# Designing a nanobody against a bacterial IPT/TIG domain protein

The target is a bacterial IPT/TIG domain-containing protein, possibly just one domain of it. The modelled site consists of a proline-rich stretch, an acidic loop and neighbouring strands that carry hydrophobic side chains.

Target sequence: MRKLAATIVIMLIASCGGSGLDPYPNDVPTHSPPLITRIDPESASPGDTVTIYGLGYSIIPAYNLVTFGSVSAVADSYDFLDPGSDGEFEILTVVIPDDVEAGINPVMVTVHRITSNDDVSIDIIP

Starting binder, a 113-residue nanobody (VHH): EVQLVESGGGVVQPGGSLRLSCVASRIIVGLYIMAWYRQTPGNQRDWLATILSDGRTYYADSVKGRFTVSRDNAKNTVYLQMNSLRPEDTALYYCRDLNNNYWGQGTLVTVSS

A model of the two together, with the target as the first chain:
Amino acid sequence: MRKLAATIVIMLIASCGGSGLDPYPNDVPTHSPPLITRIDPESASPGDTVTIYGLGYSIIPAYNLVTFGSVSAVADSYDFLDPGSDGEFEILTVVIPDDVEAGINPVMVTVHRITSNDDVSIDIIP
Amino acid sequence: EVQLVESGGGVVQPGGSLRLSCVASRIIVGLYIMAWYRQTPGNQRDWLATILSDGRTYYADSVKGRFTVSRDNAKNTVYLQMNSLRPEDTALYYCRDLNNNYWGQGTLVTVSS
């Protein structure tokens, strides 16, 4: 059973690629909360693209809902990095929505209704 | 309260192998991002390996190819298989729940002839 579960996870893309909206196969019933470690740049304006570093994102960009304060957008891209200094192996890029309020905004990522930490912020410049 | 208890440390000769275990209580390890770190005296903890709930794994360059992280959900346990051990692998090894930022107490690995 356990080695079969690992094998099924290895074949994740092949077995669950049907819908394109769910990166996890049906035989993985839960997902860890995503973890955001940092955002680059740390200040930006609406319309700018930012990079969100971390772990546990969906490999399908549109499954990653990025929330800036109270305003949300889906990620534009997902990529996988070589080992980061503190376990930051995944990135998302996203365009900051026009409606985000100026000032310090917490940033969160939600994947399959599970929301990340909220202790990483971006300073939004009008 | 979450408890992570590492075990399996010991004294081993260079080139040897050890398997560390991290048994969790009050969390289900399969729901969280779990990682292994190590620390030598006077230094910060160094990240070694991470395993996600969906089975994705990541490794530091210093251990890639020698160490393997795995999980047994039925035993609520995360493992670190360490092969081809070197004297510089001597350290206190920690398990960590990255989502909840909880650490175990550590298990000592000594690699010496």
């Amino acid at each position: 059973m356990r080695k079969l579960a690992a094998t099924i996870v290895i074949m994740l893309i092949a077995s669950c690629g049907g819908s394109g909206l769910d990166p996890y196969p049906n035989d993985v019933p839960t997902h860890s909360p995503p973890l955001i470690t940092r955002i680059d740049p740390e200040s930006a304006s609406p319309g700018d693209t930012v990079t969100i570093y971390g772990l546990g994102y969906s490999i399908i960009p549109a499954y990653n809902l990025v929330t800036f304060g109270s305003v949300s957008a889906v990620a534009d891209s997902y990529d996988f990095l070589d080992p980061g200094s503190d376990g930051e192996f995944e990135i998302l890029t996203v365009v900051i929505p026009d409606d985000v309020e100026a000032g310090i905004n917490p940033v969160m990522v939600t994947v399959h209704r599970i929301t990340s930490n909220d202790d990483v912020s971006i300073d939004i410049i009008p | 309260e979450v408890q992570l208890v590492e075990s399996g440390g010991g004294v081993v000769q260079p080139g040897g192998s050890l398997r560390l275990s991290c048994v969790a209580s009050r969390i289900i390890v399969g729901l969280y991002i779990m990682a292994w770190y190590r620390q030598t005296p006077g230094n910060q903890r160094d990240w070694l390996a991470t395993i996600l709930s969906d089975g994705r794994t990541y490794y530091a360059d210093s251990v890639k190819g020698r160490f393997t992280v795995s999980r047994d959900n039925a035993k609520n346990t995360v493992y670190l298989q360490m092969n081809s051990l070197r004297p510089e692998d001597t350290a206190l090894y920690y398990c960590r729940d990255l989502n909840n930022n909880y650490w175990g107490q550590g298990t000592l690995v000594t690699v010496s002839s």

Numbering runs sequentially along each chain and follows no antibody scheme. All structures and outcomes come from comparing computer-predicted complexes, and none is measured. Each variant is built on, and compared with, the best design so far, called the template.

## 1. L52V+L98Q

Binder L52, in CDR2, grazes target G56 and E90, while binder L98, in CDR3, grazes target L35 and L55. Does L52V+L98Q improve predicted binding?

Result: No, it is a large regression. The variant has no reliable placement on the target. A loss of hydrophobic surface may be responsible, but the two effects cannot be separated.

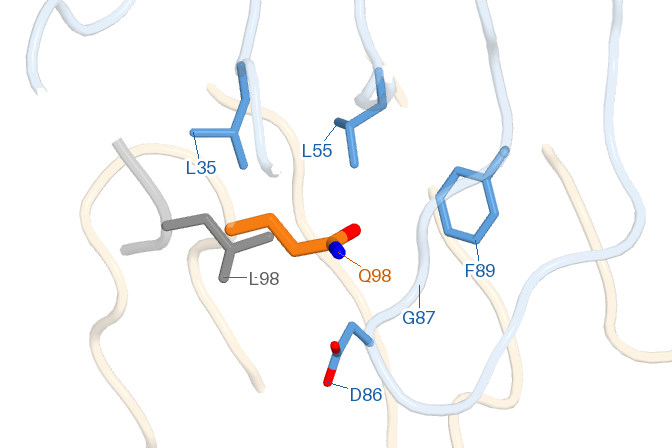
L98Q is shown with the old side chain gray, the new one orange, and target residues including L35, L55 and F89 blue. The close-ups each come from a single predicted structure, whose polar contacts are dashed; the text goes by what most predictions agree on, which may be fewer bonds.

## 2. L98F

Binder L98, lightly touching target L35 and L55, becomes aromatic. Would L98F help or hurt the modelled interaction?

Result: It hurts, and the binding arrangement becomes uncertain. Phenylalanine is also hydrophobic, so size or shape probably matters beside these two target leucines.

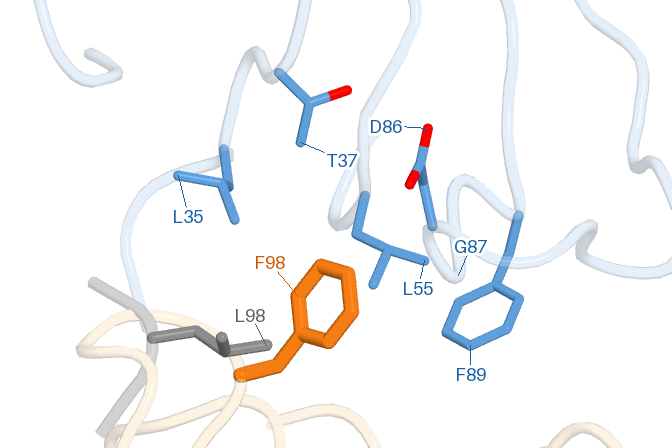
L98F is shown with target L35, T37, L55 and F89.

## 3. R56I+N99Q

Binder R56, in CDR2, forms a salt bridge with target E90 and hydrogen bonds to target Y78 and the Y57 backbone. Binder N99, in CDR3, rests against target P33 and hydrogen bonds to its backbone. After R56I+N99Q, how well is the nanobody expected to bind?

Result: Probably less well than before. No dependable pose emerges. Isoleucine cannot make arginine's polar bonds, and glutamine moves the amide outward, so either could contribute.

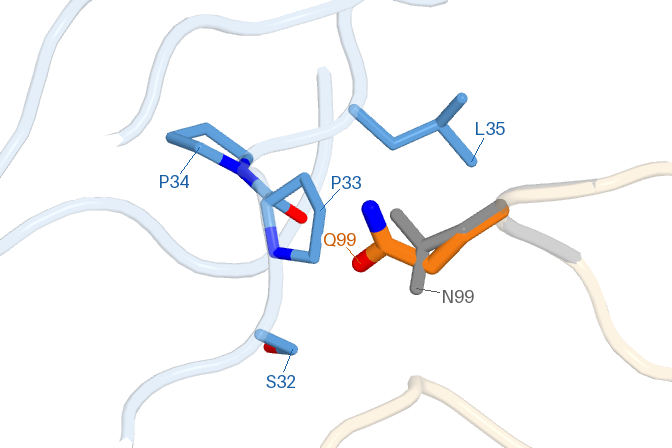
N99Q is overlaid on the template's pose near target S32, P33, P34 and L35.

## 4. L52I

Binder L52, at the edge of target G56 and E90, becomes its isomer. Does L52I represent an improvement in predicted binding?

Result: No, a regression. The new contacts are uncertain. With size and hydrophobicity nearly unchanged, branching closer to the backbone may be what fits poorly.

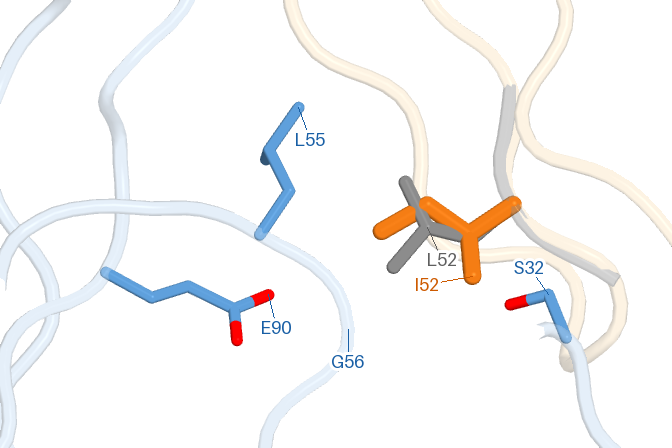
L52I is overlaid on the template's pose near target L55, G56 and E90.

## 5. R56Q

Binder R56, which bonds to target Y57, Y78 and E90, becomes a neutral amide. Would R56Q help or hurt the predicted interaction?

Result: It hurts badly, leaving no trustworthy pose. Glutamine can hydrogen bond, but it probably lacks the reach and positive charge needed to tie these partners together.

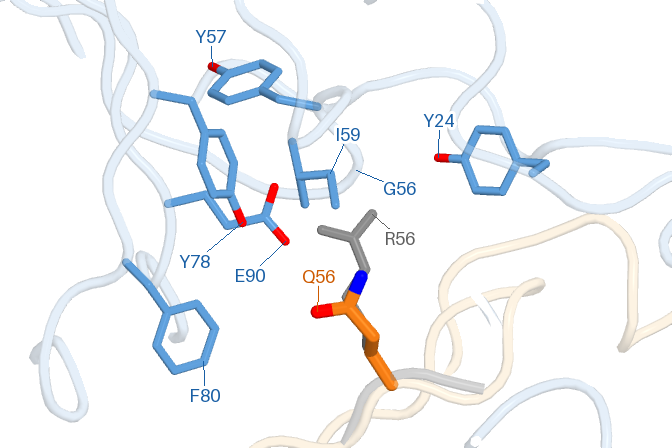
R56Q is overlaid on the template's pose near target Y57, Y78 and E90.

## 6. R56H

A histidine ring replaces binder R56, the partner of target Y57, Y78 and E90. After R56H, how well is the nanobody predicted to bind?

Result: Probably less well than before. Its placement is unresolved. Histidine is shorter and mostly uncharged at neutral pH, which likely makes it a poor partner for target E90.

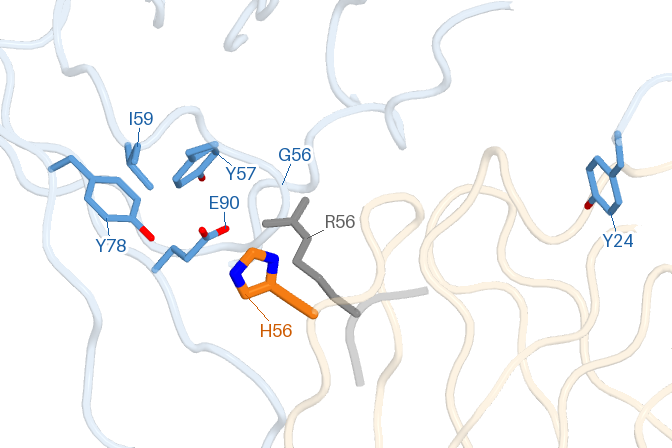
R56H is shown with target Y57, I59, Y78 and E90.

## 7. N99D

Binder N99 lies against target P33 and hydrogen bonds to its backbone. Does N99D improve computed binding?

Result: No, it is a large regression, with no settled pose. Proline's backbone can only accept a hydrogen bond, so replacing asparagine's donor group with a negatively charged acceptor plausibly breaks the link.

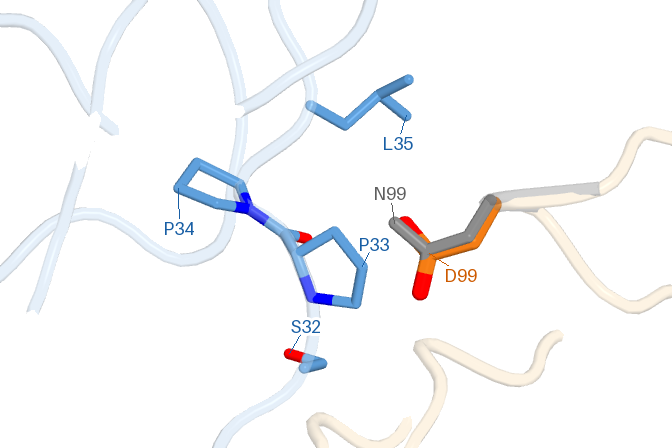
N99D is overlaid on the template's pose near target S32, P33 and P34.

## 8. R96K

Binder R96, in CDR3, makes no consistent contact with the target. Would R96K help or hurt the modelled interaction?

Result: It helps, and R96K joins the template. Lysine keeps the positive charge and likewise has no steady target partner, so the contacts do not explain the gain.

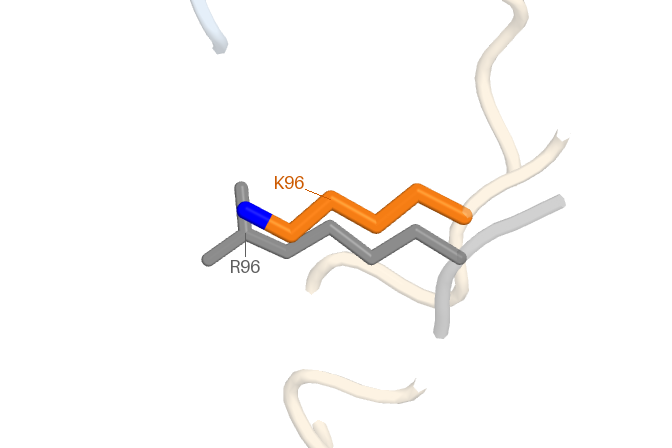
R96K is shown with no target residue close enough to draw.

## 9. I28P+Y32I

In CDR1, binder I28 has no regular target contact, while binder Y32 leans on target P33. After I28P+Y32I, how well is the nanobody expected to bind?

Result: Probably better than before, and both mutations are carried forward. Binder P28 has no steady contact either, and binder I32 only brushes target S32. As the pose shifts, binder L31 meets target T30, binder W47 trades target D86 for G87, and binder N99 loses its packing against target P33. Proline may stiffen the loop, or isoleucine may let it reseat, but neither can be credited alone.

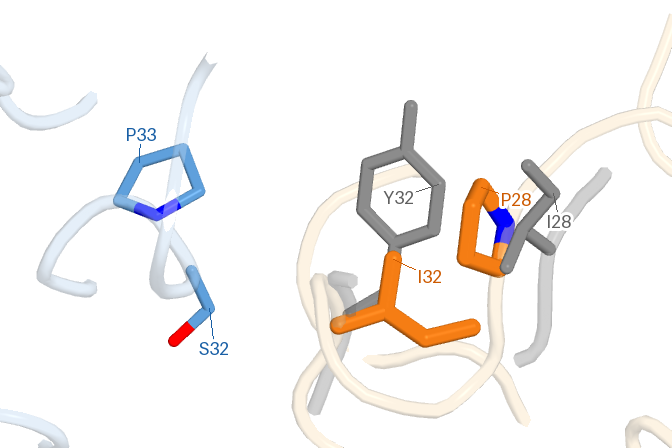
I28P+Y32I is shown with target S32 and P33.

## 10. N99Q

Binder N99 still hydrogen bonds to the backbone of target P33. Does N99Q on its own improve predicted binding?

Result: No, it is a large regression. The complex cannot be modelled with confidence. The amide survives but sits one carbon farther out, suggesting that this bond depends on precise spacing.

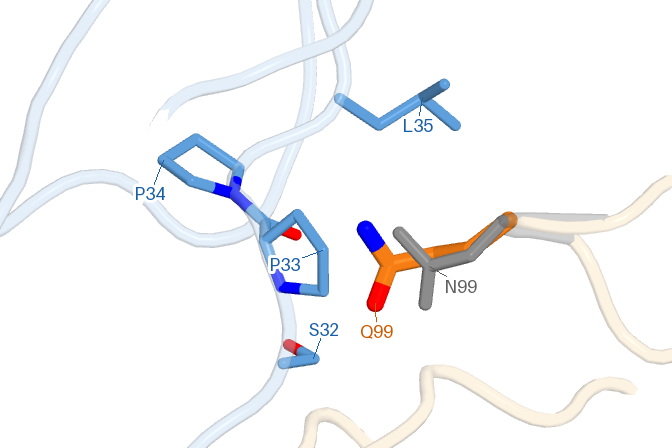
N99Q is overlaid on the template's pose near target P33, P34 and L35.

## 11. L52N

In the current template, binder L52 nestles against target L55. Would L52N help or hurt the computed interaction?

Result: It hurts greatly, and no clear pose is found. Asparagine is roughly leucine's shape but polar, so it probably suits the target's hydrophobic side chain poorly.

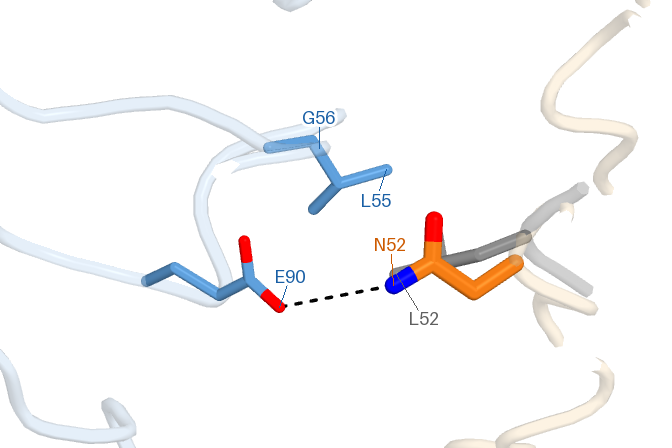
L52N is shown with target L55, G56 and E90.

## 12. L52D+R56Y

Binder L52 contacts target L55, and binder R56 bonds to target Y57, Y78 and E90. After L52D+R56Y, how well is the nanobody predicted to bind?

Result: Probably far less well than before. Its orientation is uncertain. The pair removes a positive charge and adds a negative one near target E90, possibly turning attraction into repulsion, though each mutation's share is unknown.

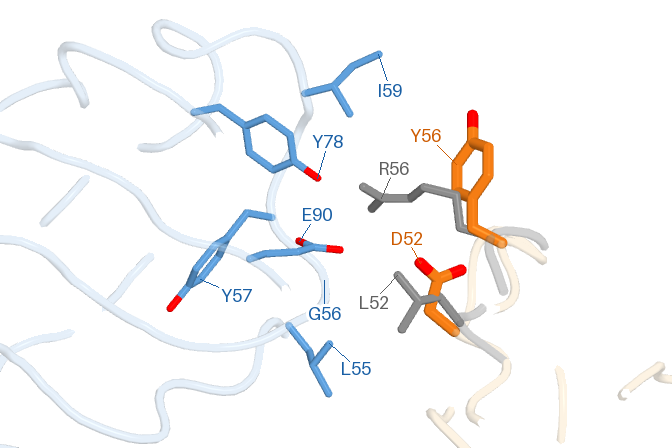
L52D+R56Y is overlaid on the template's pose near target L55, Y57, Y78 and E90.

## 13. I32L+S53F

Binder I32 skims target S32. Binder S53, in CDR2, sits against that same serine and hydrogen bonds to its side chain and backbone. Does I32L+S53F improve modelled binding?

Result: No, it is a large regression, without a reliable pose. Exchanging a small hydroxyl for a bulky ring is a plausible cause, but I32L may also contribute.

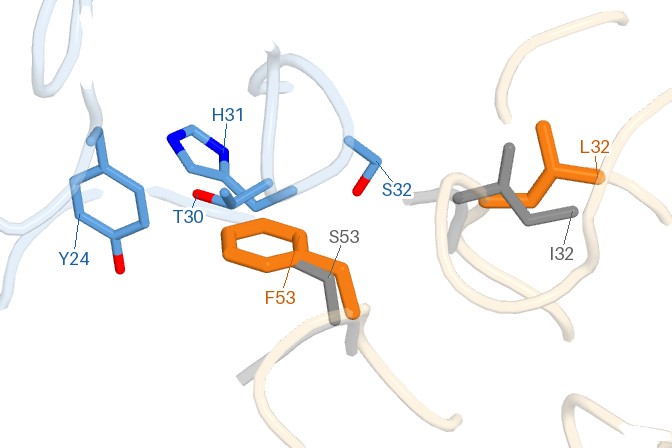
I32L+S53F is shown with target T30, H31 and S32.

## 14. Y58G

Binder Y58, in CDR2, presses against target L55 and F89 and hydrogen bonds to target E90. Would Y58G help or hurt the predicted interaction?

Result: It helps, and Y58G enters the template. Binder G58 makes only glancing contact with target P83 and F89. The pose shifts, bringing binder L52 against target F89 and binder N99 back against target P33. Removing the ring may let the surrounding residues fit better, outweighing the tyrosine's own contacts.

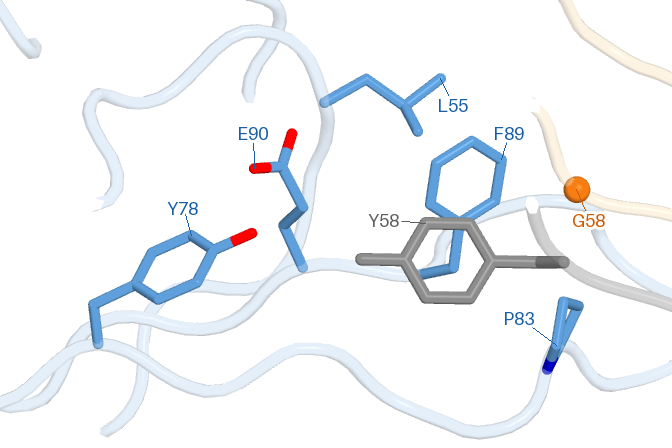
Y58G is shown with target L55, P83, F89 and E90.

## 15. R56T

In this template, binder R56 retains its bonds to target Y57, Y78 and E90. After R56T, how well is the nanobody expected to bind?

Result: Probably far less well than before. No convincing pose remains. Threonine is uncharged and likely too short to span these partners.

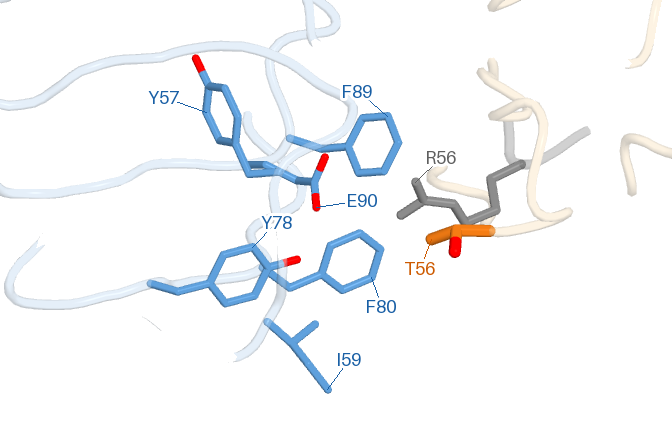
R56T is shown with target Y57, Y78, F80 and E90.

## 16. R56L

Binder R56, linked to target Y57, Y78 and E90, becomes hydrophobic. Does R56L improve predicted binding?

Result: No, it is a large regression. Binder L56 merely grazes target E90. In the shifted pose, binder L31 loses its packing with target H31, as does binder L52 with target L55. This suggests that arginine's polar bonds also position other parts of the interface.

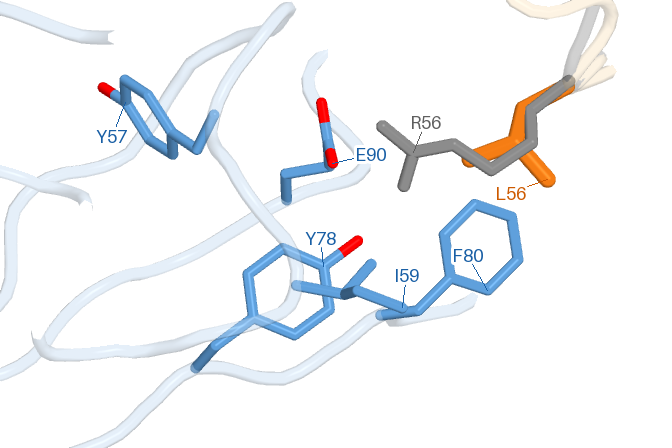
R56L is shown with target Y57, I59, Y78 and E90.

## 17. T57S

Binder T57, in CDR2, makes faint contact with target F80 and F89. Would T57S help or hurt the modelled interaction?

Result: Neither, really, so the template keeps threonine. Binder S57 touches the same residues just as lightly, suggesting that the missing methyl group contributes little.

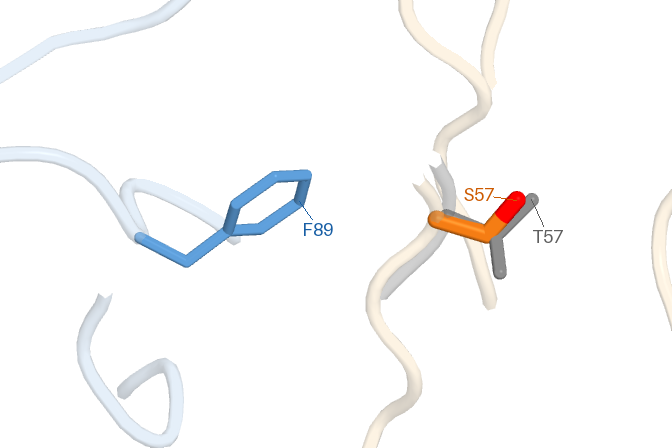
T57S is shown with target F89.

## The resulting design

The overall best design carries I28P+Y32I+Y58G+R96K. It is predicted to bind far better than the starting nanobody, and its interface is modelled with confidence.

Final sequence: EVQLVESGGGVVQPGGSLRLSCVASRIPVGLIIMAWYRQTPGNQRDWLATILSDGRTGYADSVKGRFTVSRDNAKNTVYLQMNSLRPEDTALYYCKDLNNNYWGQGTLVTVSS

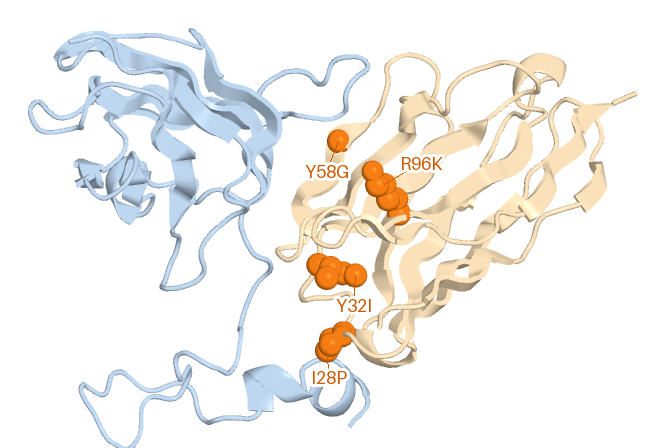
The whole final complex is shown with the target pale blue, the binder pale orange and the side chains that differ from the start as orange spheres.

## What this target wants from a binder

The predictions favor precisely placed polar anchors. The best supported is binder R56, whose long, positive side chain links target E90, Y78 and the Y57 backbone. Binder N99 appears to supply a donor of suitable length for the backbone of target P33. Binder S53 offers a small hydroxyl to target S32, although no variant isolates its role.

They also favor hydrophobic cover, with binder L52 against target L55 and F89, and binder L98 against target L35. Several positions that are never mutated extend the modelled interface. Binder L31 meets target P29, T30 and H31, binder I33 meets target L55, binder T50 meets target F89, and framework W47 lies along target P83, S85, D86, G87 and F89. Target D82 forms a salt bridge with binder K64 but also sits near the like charge of binder D61.

Elsewhere on the binder, the predictions prefer glycine to tyrosine at 58, lysine to arginine at 96, and P28 with I32 as a pair. They disfavor giving up arginine at 56, lengthening the amide or making it acidic at 99, placing beta-branched or polar residues at 52, and putting phenylalanine at 98.